# A nanobody against ribosomal protein bS6

Our target is the bacterial small ribosomal subunit protein bS6.

Target sequence: MRRYETIFIVRPNIAEDEIEAITGKATATIEGDGGIIFRINNWGLKKLAYLIKKESQGYYVYVDYAGVPASVAEIERIFRIDDRVLKYLTVKLSDSCDPEKVKEQLANAEPEAVPDDENIEDEESETANEE

Starting nanobody, numbered sequentially like the target: DVQLVESGGGLVQPGGSLRLSCAYSGSDARFFAMDWYRQAPGKERELVAGIAIGFGDDADSTNYADSVKGRFTISRDSAKNTVYLQMNSLKPEDTAVYYCNAELIVRGTLYDYWGQGTQVTVSS

Folding the sequences together gives this model.
């Protein structure tokens, strides 16, 4: 299997359970083809660099997985036809992936600061987004 | 761990050119987006230009404030982990501190980083 990351952007006013349903279709497709989901990170609501479908913001979801090219093609097809999905990007991180080694690497990783939303930052506004 | 280094500011006559650079480094940091902002004394910080990684079949996307369109060009050199702002036909109203804001993917998380700013002064 290959190592991928897929980022997709959802319209800003979509409820959390709908976002989870969109994500679930993608992960079910990946797992249905024998793939493995390593991480799903909701990066949250962010400003877009330009308007997409008349939206100036979008909700970003990051998925890190092992999978096959056919799974990538299918999840991108699903995103392309879903009006709630503004844009998506898949990057191949490697041509071969040992899922157990990746799970070990992730289990041993030092915790990172959570991305701030944006705002609670009164004590950290003066520094990097840490966290 | 992640470092963001700006350079290229200075003093220049009207009609002149400068090239600003914003370089990032750090293990596992990968480009997502980078914007140049500027702030003149007594004014609010404003977006000047941005570049973001292309989604779908798109090339990297760029955008510009109307006040700089046609004069400034943002570009990226992925081999050097650097984003450039080429500023041509500079005018006194371009005088400001210019800041880069980088959004980088670090271990599956998107983080914002700000530079310390670099002064650009356009004066005859």
């Amino acid at each position: 299997m290959r190592r991928y990351e897929t980022i997709f952007i959802v319209r800003p006013n979509i409820a959390e359970d709908e976002i989870e349903a969109i994500t679930g279709k993608a992960t079910a497709t990946i797992e249905g083809d024998g793939g493995i989901i390593f991480r799903i990170n909701n990066w949250g609501l962010k400003k877009l660099a330009y308007l997409i479908k008349k939206e100036s913001q979008g909700y970003y979801v990051y998925v890190d997985y092992a999978g096959v090219p056919a799974s990538v093609a299918e999840i991108e097809r699903i995103f392309r036809i879903d009006d709630r999905v503004l844009k998506y990007l898949t990057v191949k991180l490697s041509d071969s992936c040992d899922p157990e080694k990746v799970k070990e690497q992730l289990a041993n990783a030092e915790p990172e600061a959570v991305p701030d939303d944006e705002n609670i930052e009164d004590e950290e506004s003066e520094t990097a987004n840490e966290e | 761990d992640v470092q963001l280094v700006e350079s290229g500011g200075g003093l220049v006559q009207p009609g002149g050119s400068l090239r600003l650079s914003c370089a990032y480094s750090g293990s596992d940091a990968r480009f997502f987006a980078m914007d140049w902002y500027r702030q003149a004394p007594g004014k609010e910080r404003e977006l000047v230009a941005g570049i973001a990684i292309g989604f779908g079949d798109d090339a990297d996307s760029t955008n510009y404030a109307d006040s700089v369109k046609g004069r400034f060009t943002i570009s990226r050199d992925s081999a050097k982990n650097t984003v450039y702002l080429q500023m041509n036909s500079l005018k006194p109203e371009d005088t400001a501190v210019y800041y880069c804001n980088a959004e980088l993917i670090v271990r599956g998380t998107l983080y914002d980083y700000w530079g310390q700013g670099t002064q650009v002064t356009v004066s005859s």

Every structure and binding outcome here is computed rather than measured.

## CDR3 and the strand around target W43

We begin with I105L and L110A, both in CDR3. Between this candidate and the starting design, the better predicted binder is the starting design, by far. Originally, both side chains rest against the target's W43, and L110 also reaches its K46. The candidate has no reliable pose, so we can only infer that reshaping one side chain and shortening the other weakens the cover over that tryptophan.

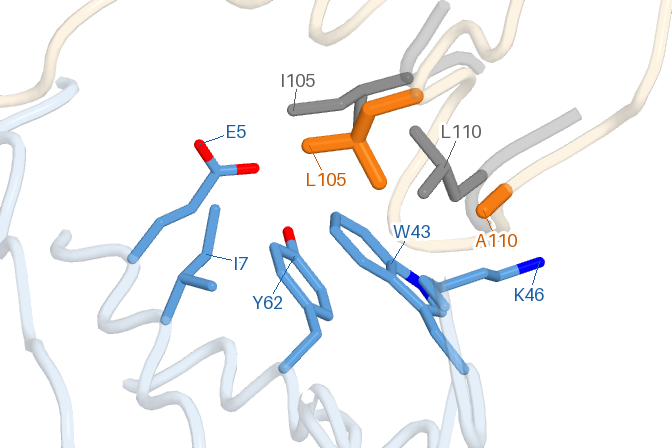
I105L and L110A near target W43, K46 and Y62, with old side chains in gray, new ones in orange and target residues in blue. Each close-up shows one of several predicted models, with close polar atoms joined by dashes; the description keeps to bonds found in a majority of the models.

Now take T109N with L110P. Binding probably improves, and this candidate becomes the incumbent, our best design so far. N109, like the threonine, only grazes the target's N41 and W43. P110 keeps the W43 contact but lets go of K46, while binder R107 gains packing against the target's A109. Proline restricts the backbone and may steady the loop, though this pair cannot tell us which mutation helps.

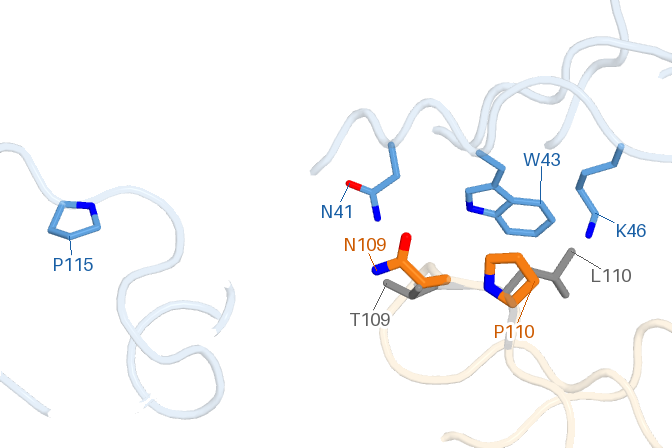
T109N and L110P with target N41, W43, K46 and P115.

R107N and G108R, applied together, yield a much looser predicted binder. In the incumbent, R107 hydrogen-bonds through its backbone to the target's R39, touches its A109 and forms a salt bridge with its E110. G108 makes backbone hydrogen bonds to the target's N41 and W43. No dependable pose emerges for the candidate. Glycine allows close approaches and unusual backbone angles, so an arginine may simply not fit there.

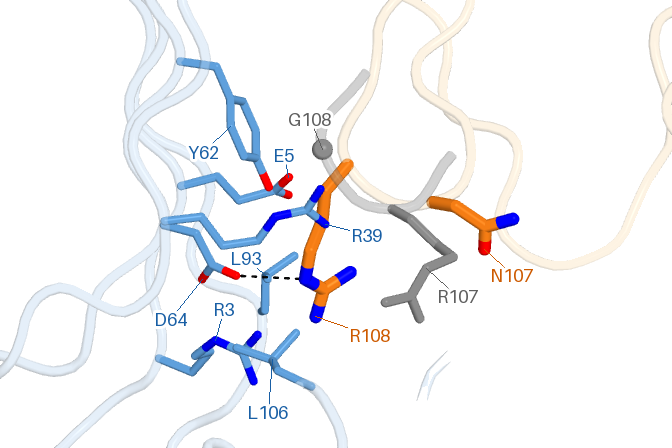
R107N and G108R with target residues including E5, R39, Y62 and D64.

What about N109S alone? We expect it to make the nanobody bind worse. Serine brushes the target's N41 and W43 just as asparagine does, although the pose moves. The contacts do not explain the loss.

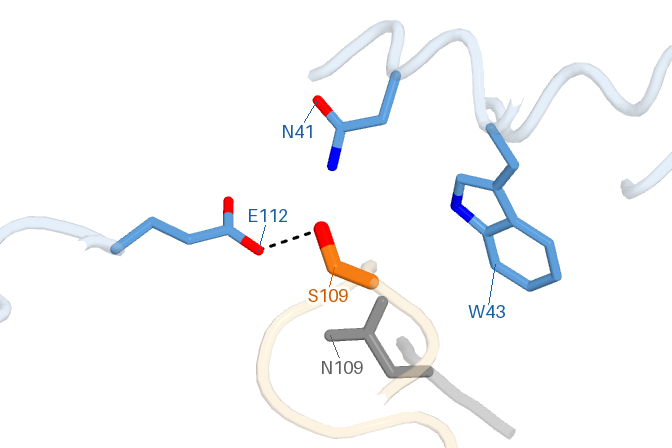
N109S with target N41, W43 and E112.

## CDR1 beside target W43

With F32L in place, the target is predicted to be engaged better, and we have a new incumbent. The phenylalanine in CDR1 lies against the target's W43, K46 and Y60, whereas leucine keeps only W43. The pose adjusts, and binder R107 leaves the target's A109. Notice that the design gains while contacts disappear. Perhaps the smaller hydrophobic side chain lets the surrounding loops settle more comfortably.

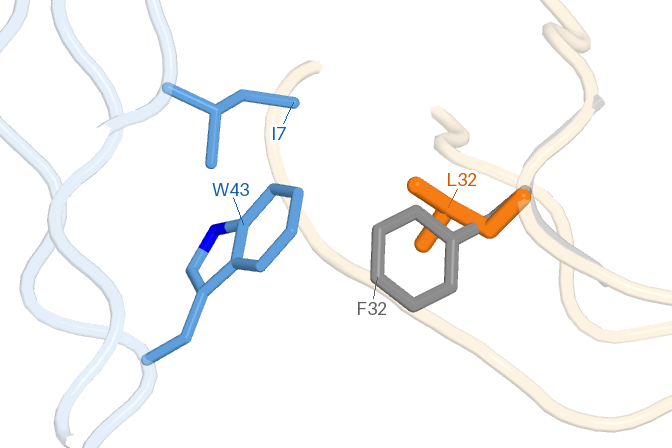
F32L with target I7 and W43, the old binder laid onto the new pose.

## The CDR3 loop and the CDR2 hydrophobic patch

Next comes P110L, restoring the original leucine. Of the two designs, the incumbent is by far the better predicted binder. Leucine still touches the target's W43, but the nanobody shifts. Binder R30 loses the target's L93, L32 loses W43, and D58 loses a hydrogen bond to Y50. A new bond from binder N63 to the backbone of target A49 apparently cannot compensate. This suggests that proline helps position the whole binding face.

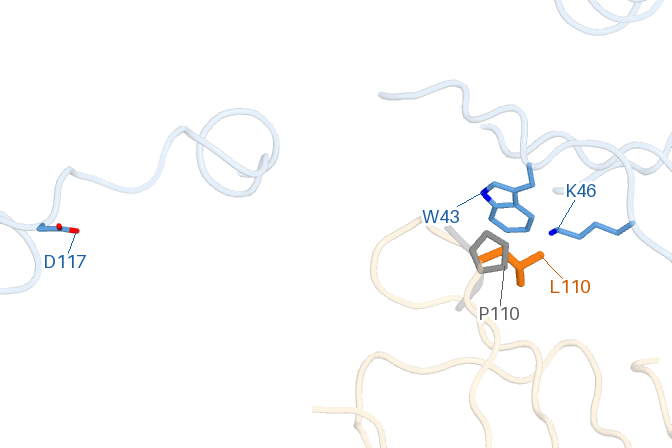
P110L with target W43, K46 and D117.

For F55W together with P110L, binding probably deteriorates sharply. In CDR2, F55 sits on a patch formed by the target's I7, I9, Y60, K87, Y88 and L89, and tryptophan keeps all of it except Y60. L110 reaches the target's W43 and K46, but the pose moves, again costing binder L32 its W43 contact and D58 its bond to Y50. Since P110L alone is so damaging, we learn little about the tryptophan.

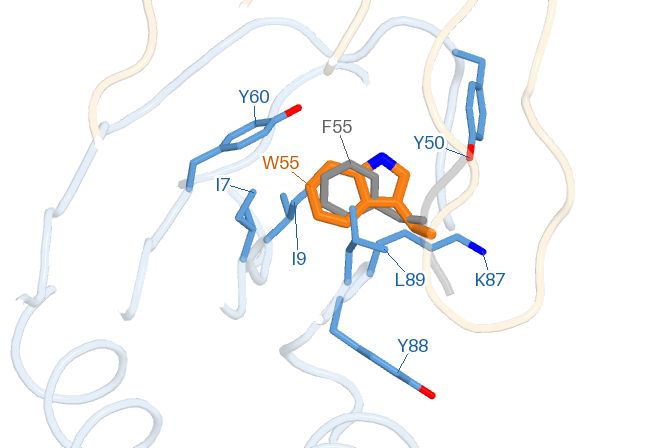
F55W with target I7, I9, Y50, Y60, K87, Y88 and L89.

P110W on its own yields a far looser binder in the prediction. Proline lies against the target's W43, and with tryptophan there is no trustworthy pose to inspect. A larger surface might look attractive beside an aromatic residue, but it plausibly crowds the site while giving up proline's backbone constraint.

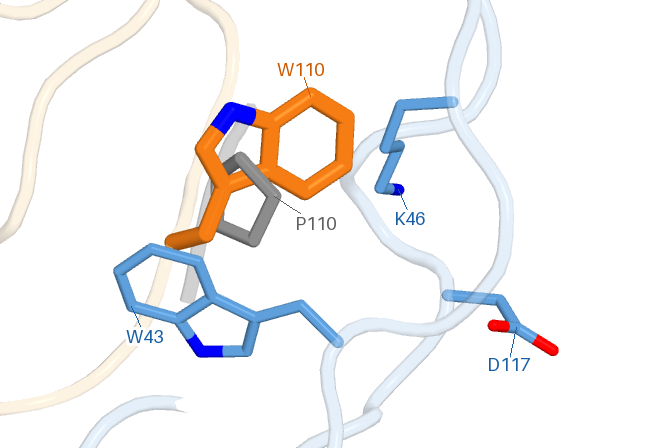
P110W with target W43, K46 and D117.

N109I, we predict, makes the nanobody bind worse. Isoleucine has the same glancing contact with the target's N41 and W43, and the pose shifts. So both a small polar replacement and a hydrophobic one fall short of asparagine. Its advantage may lie in the loop's shape, since the contacts offer no explanation.

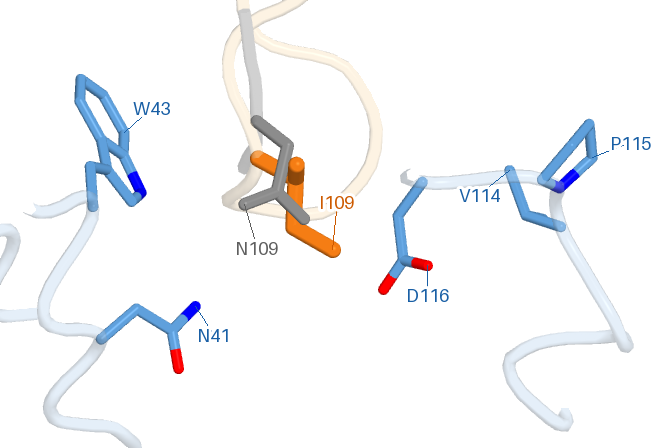
N109I with target N41, W43, V114, P115 and D116.

With F55P, the modelled target is engaged far less well than by the incumbent. We lose the aromatic ring that spans the patch from the target's I7 and I9 to its L89, and no convincing pose remains. Proline is probably too short to cover that surface, and it may also distort CDR2.

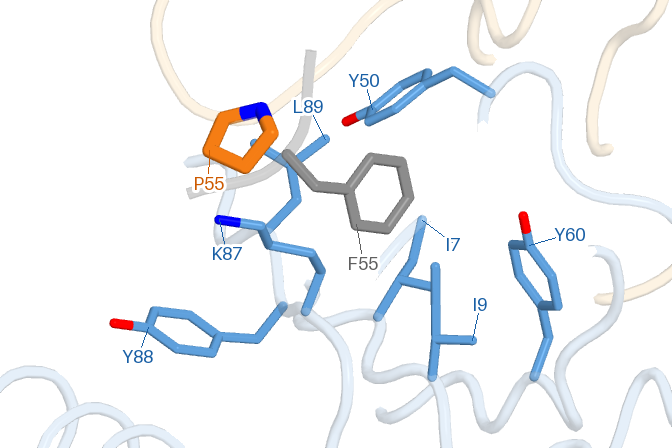
F55P near target I7, I9, Y60, K87, Y88 and L89, the variant laid onto the earlier design's pose.

## Across the CDR loops

Now we combine R30S, F55L, R107G and D112T. The better predicted binder is the incumbent, by a wide margin. R30 has a salt bridge to the target's E5 and packs against L93, while serine offers just a hydrogen bond to E5. L55 holds only the target's K87 and Y88, leaving I7, I9, Y60 and L89 behind. G107 preserves the backbone bond to target R39, and position 112 has no lasting contact either way. The pose shifts, and binder I105 gains the target's Y62. The lost charge pairing and hydrophobic cover are likely costs, but we cannot separate them.

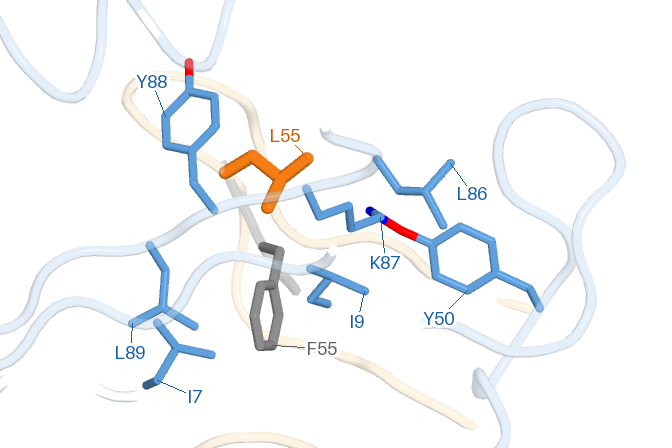
F55L with target I7, I9, Y50, L86, K87, Y88 and L89.

Consider A29V, F55W, Y111E and D112N together. Binding probably improves, and the new incumbent carries all four. With P110 present, W55 covers the same target patch as phenylalanine, including Y60. Binder positions 29 and 112 make no stable contact before or after, and E111 gives up the tyrosine's hydrogen bond to the backbone of target P115. In the shifted pose, binder D28 forms a salt bridge with the target's R39, although binder R30 also comes near that like charge. The broader ring may help, but no single mutation can claim the gain.

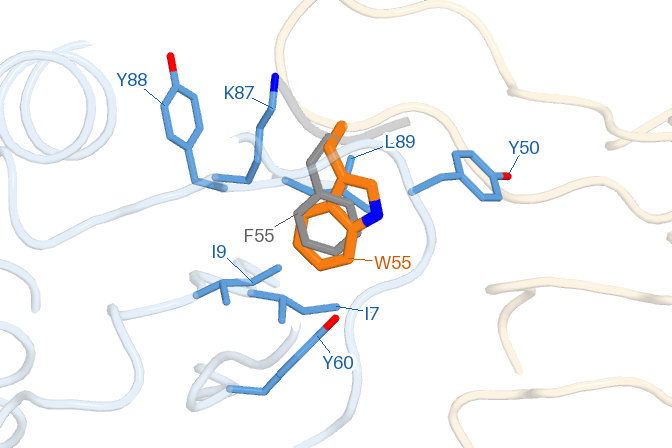
F55W with target I7, I9, Y50, Y60, K87, Y88 and L89.

L32V, I53V, G56M and P110W together yield a much looser predicted binder, with no credible pose. In the incumbent, L32 and P110 touch the target's W43, I53 touches its L89, and G56 forms a backbone-to-backbone hydrogen bond with its Y88. The valines shorten hydrophobic side chains, and methionine may hinder that close backbone approach. But P110W was already very costly alone, so the others remain hard to judge.

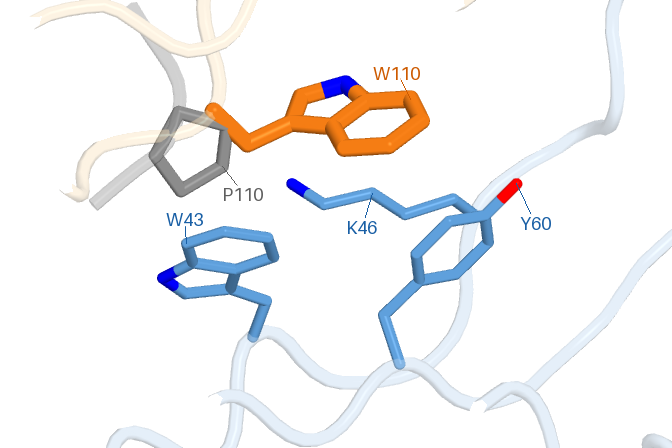
P110W with target W43, K46 and Y60.

## Around target R39

D28G with R107S is expected to leave binding about the same, so we keep the incumbent. Glycine removes the salt bridge to the target's R39, but binder R30 also stops crowding that positive charge. S107 retains the backbone bond to R39, which needs no particular side chain. Meanwhile, binder W55 trades the target's Y88 for packing and a backbone hydrogen bond with Y50, and I53 loses the target's L89. These changes may cancel, and neither original side chain appears essential.

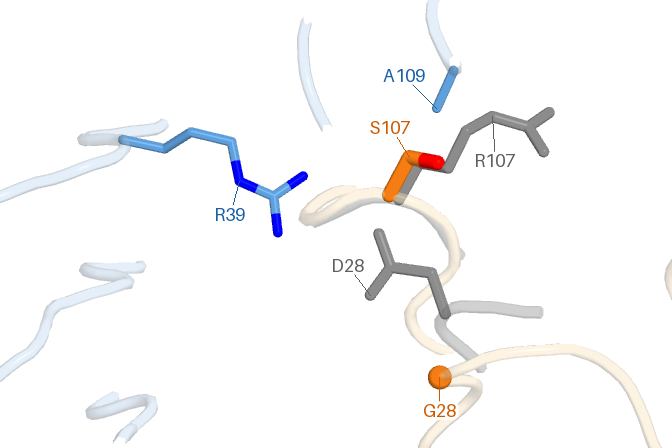
D28G and R107S with target R39 and A109.

## Target W43 and its neighbours

With L32I and I105P, the target is predicted to be engaged far more poorly. L32 and I105 both rest on the target's W43, and I105 also meets its Y62. The candidate gives no reliable pose. Isoleucine branches closer to the backbone than leucine, and proline shortens the reach at 105 while constraining CDR3. Either could spoil the fit.

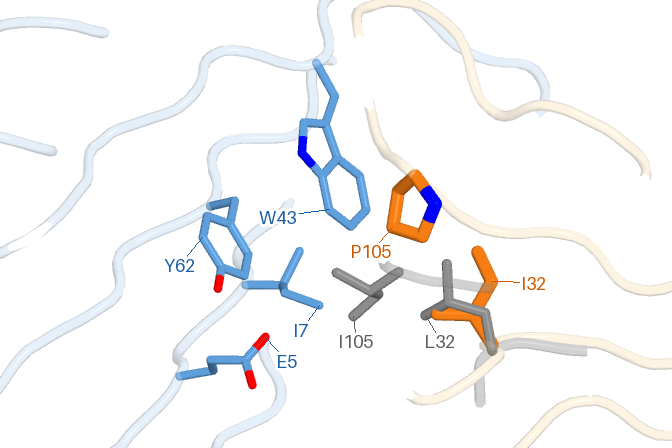
L32I and I105P with target E5, I7, W43 and Y62, the variant laid onto the earlier design's pose.

Set L32F with G108L against the incumbent, and the incumbent is much the better predicted binder. The mutations alter L32's contact with the target's W43 and the site of G108's backbone bonds to N41 and W43, and we get no dependable pose. Phenylalanine at 32 allowed a pose in earlier designs, which casts more suspicion on replacing the glycine, though that change is not isolated.

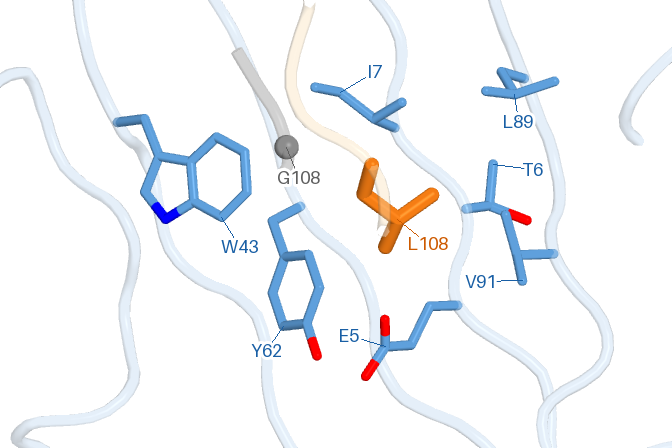
G108L with target residues including E5, I7, W43, Y62 and L89.

We try P110L again, now on the incumbent carrying W55. Binding probably deteriorates, though less steeply than before. Leucine touches the target's K46 as well as W43, yet binder L32 loses W43 and binder E103 loses its salt bridge to K46. The extra local contact seems to come at its neighbours' expense.

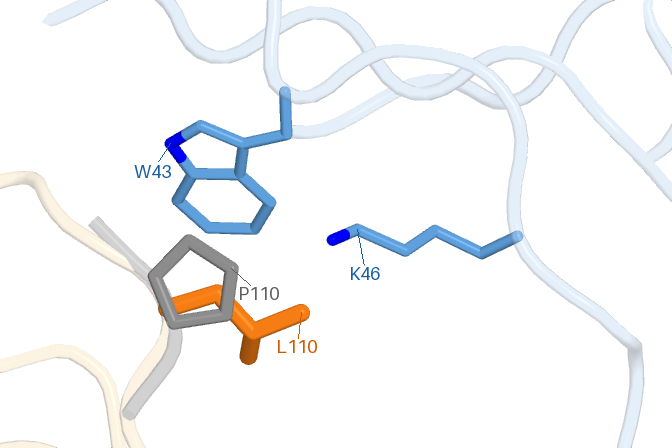
P110L with target W43 and K46.

## CDR2 and the charged contacts

D28G, W55F, E103R and P110L together yield a far looser predicted binder. G28 drops the salt bridge to the target's R39, and binder R30 no longer sits near that arginine. R103 loses the bridge to target K46 and touches A49 instead, as we might expect when like charges meet. L110 keeps the target's W43, but the pose shifts, L32 loses W43, and G56 loses its backbone bond to Y88. F55 retains only the target's K87. Phenylalanine covered the whole patch earlier, so its retreat probably reflects the displaced pose.

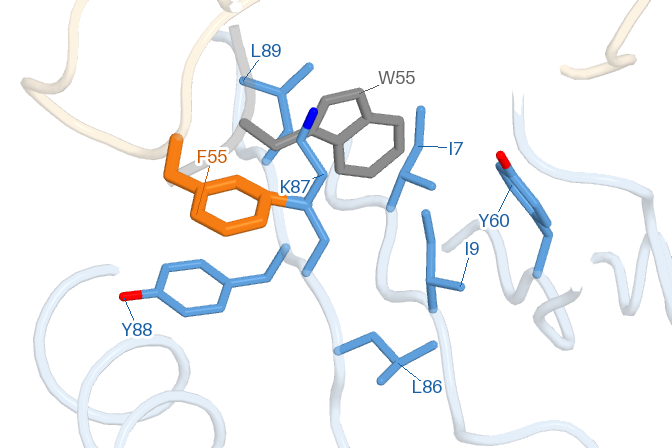
W55F with target I7, I9, Y60, L86, K87, Y88 and L89.

## The whole interface

The best design overall carries A29V, F32L, F55W, T109N, L110P, Y111E and D112N. It is predicted to bind far better than the starting nanobody, with moderate confidence in the modelled interface.

Its sequence: DVQLVESGGGLVQPGGSLRLSCAYSGSDVRFLAMDWYRQAPGKERELVAGIAIGWGDDADSTNYADSVKGRFTISRDSAKNTVYLQMNSLKPEDTAVYYCNAELIVRGNPENYWGQGTQVTVSS

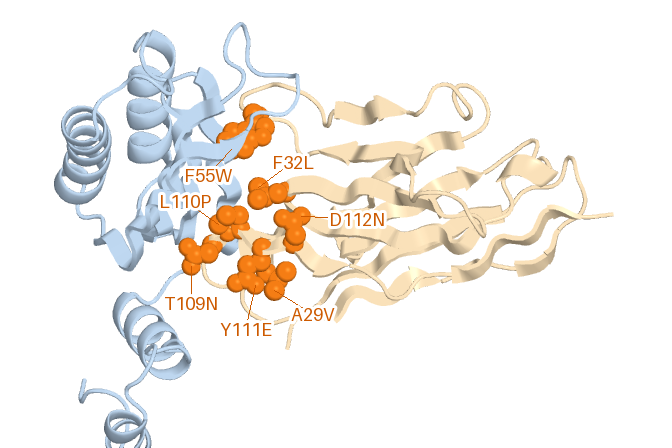
The final complex, with the target in pale blue, the binder in pale orange and side chains that differ from the start as orange spheres.

So what does bS6 want from a binder? The predictions favor hydrophobic cover in two places. Around the target's W43, they favor leucine at binder position 32, isoleucine at 105 and proline at 110. Over the target's I7, I9, Y60, K87, Y88 and L89, they favor a broad aromatic ring at 55, with I53 alongside. The best design uses tryptophan there, although its advantage over phenylalanine is never isolated.

They also favor keeping glycines at binder positions 56 and 108, where the backbone hydrogen-bonds to the target, and asparagine at 109, for reasons the contacts leave open. Complementary charges complete the modelled interface: binder R30 with target E5, D58 with K87, and E103 with K46. Binder positions 28 and 107 appear more forgiving.

The clearest things to avoid are leucine or tryptophan at 110, proline at 55, and serine or isoleucine at 109. On the weaker evidence of combined mutations, the predictions also discourage leucine at 55, bulk at the glycines, proline at 105, and a positive charge facing the target's K46.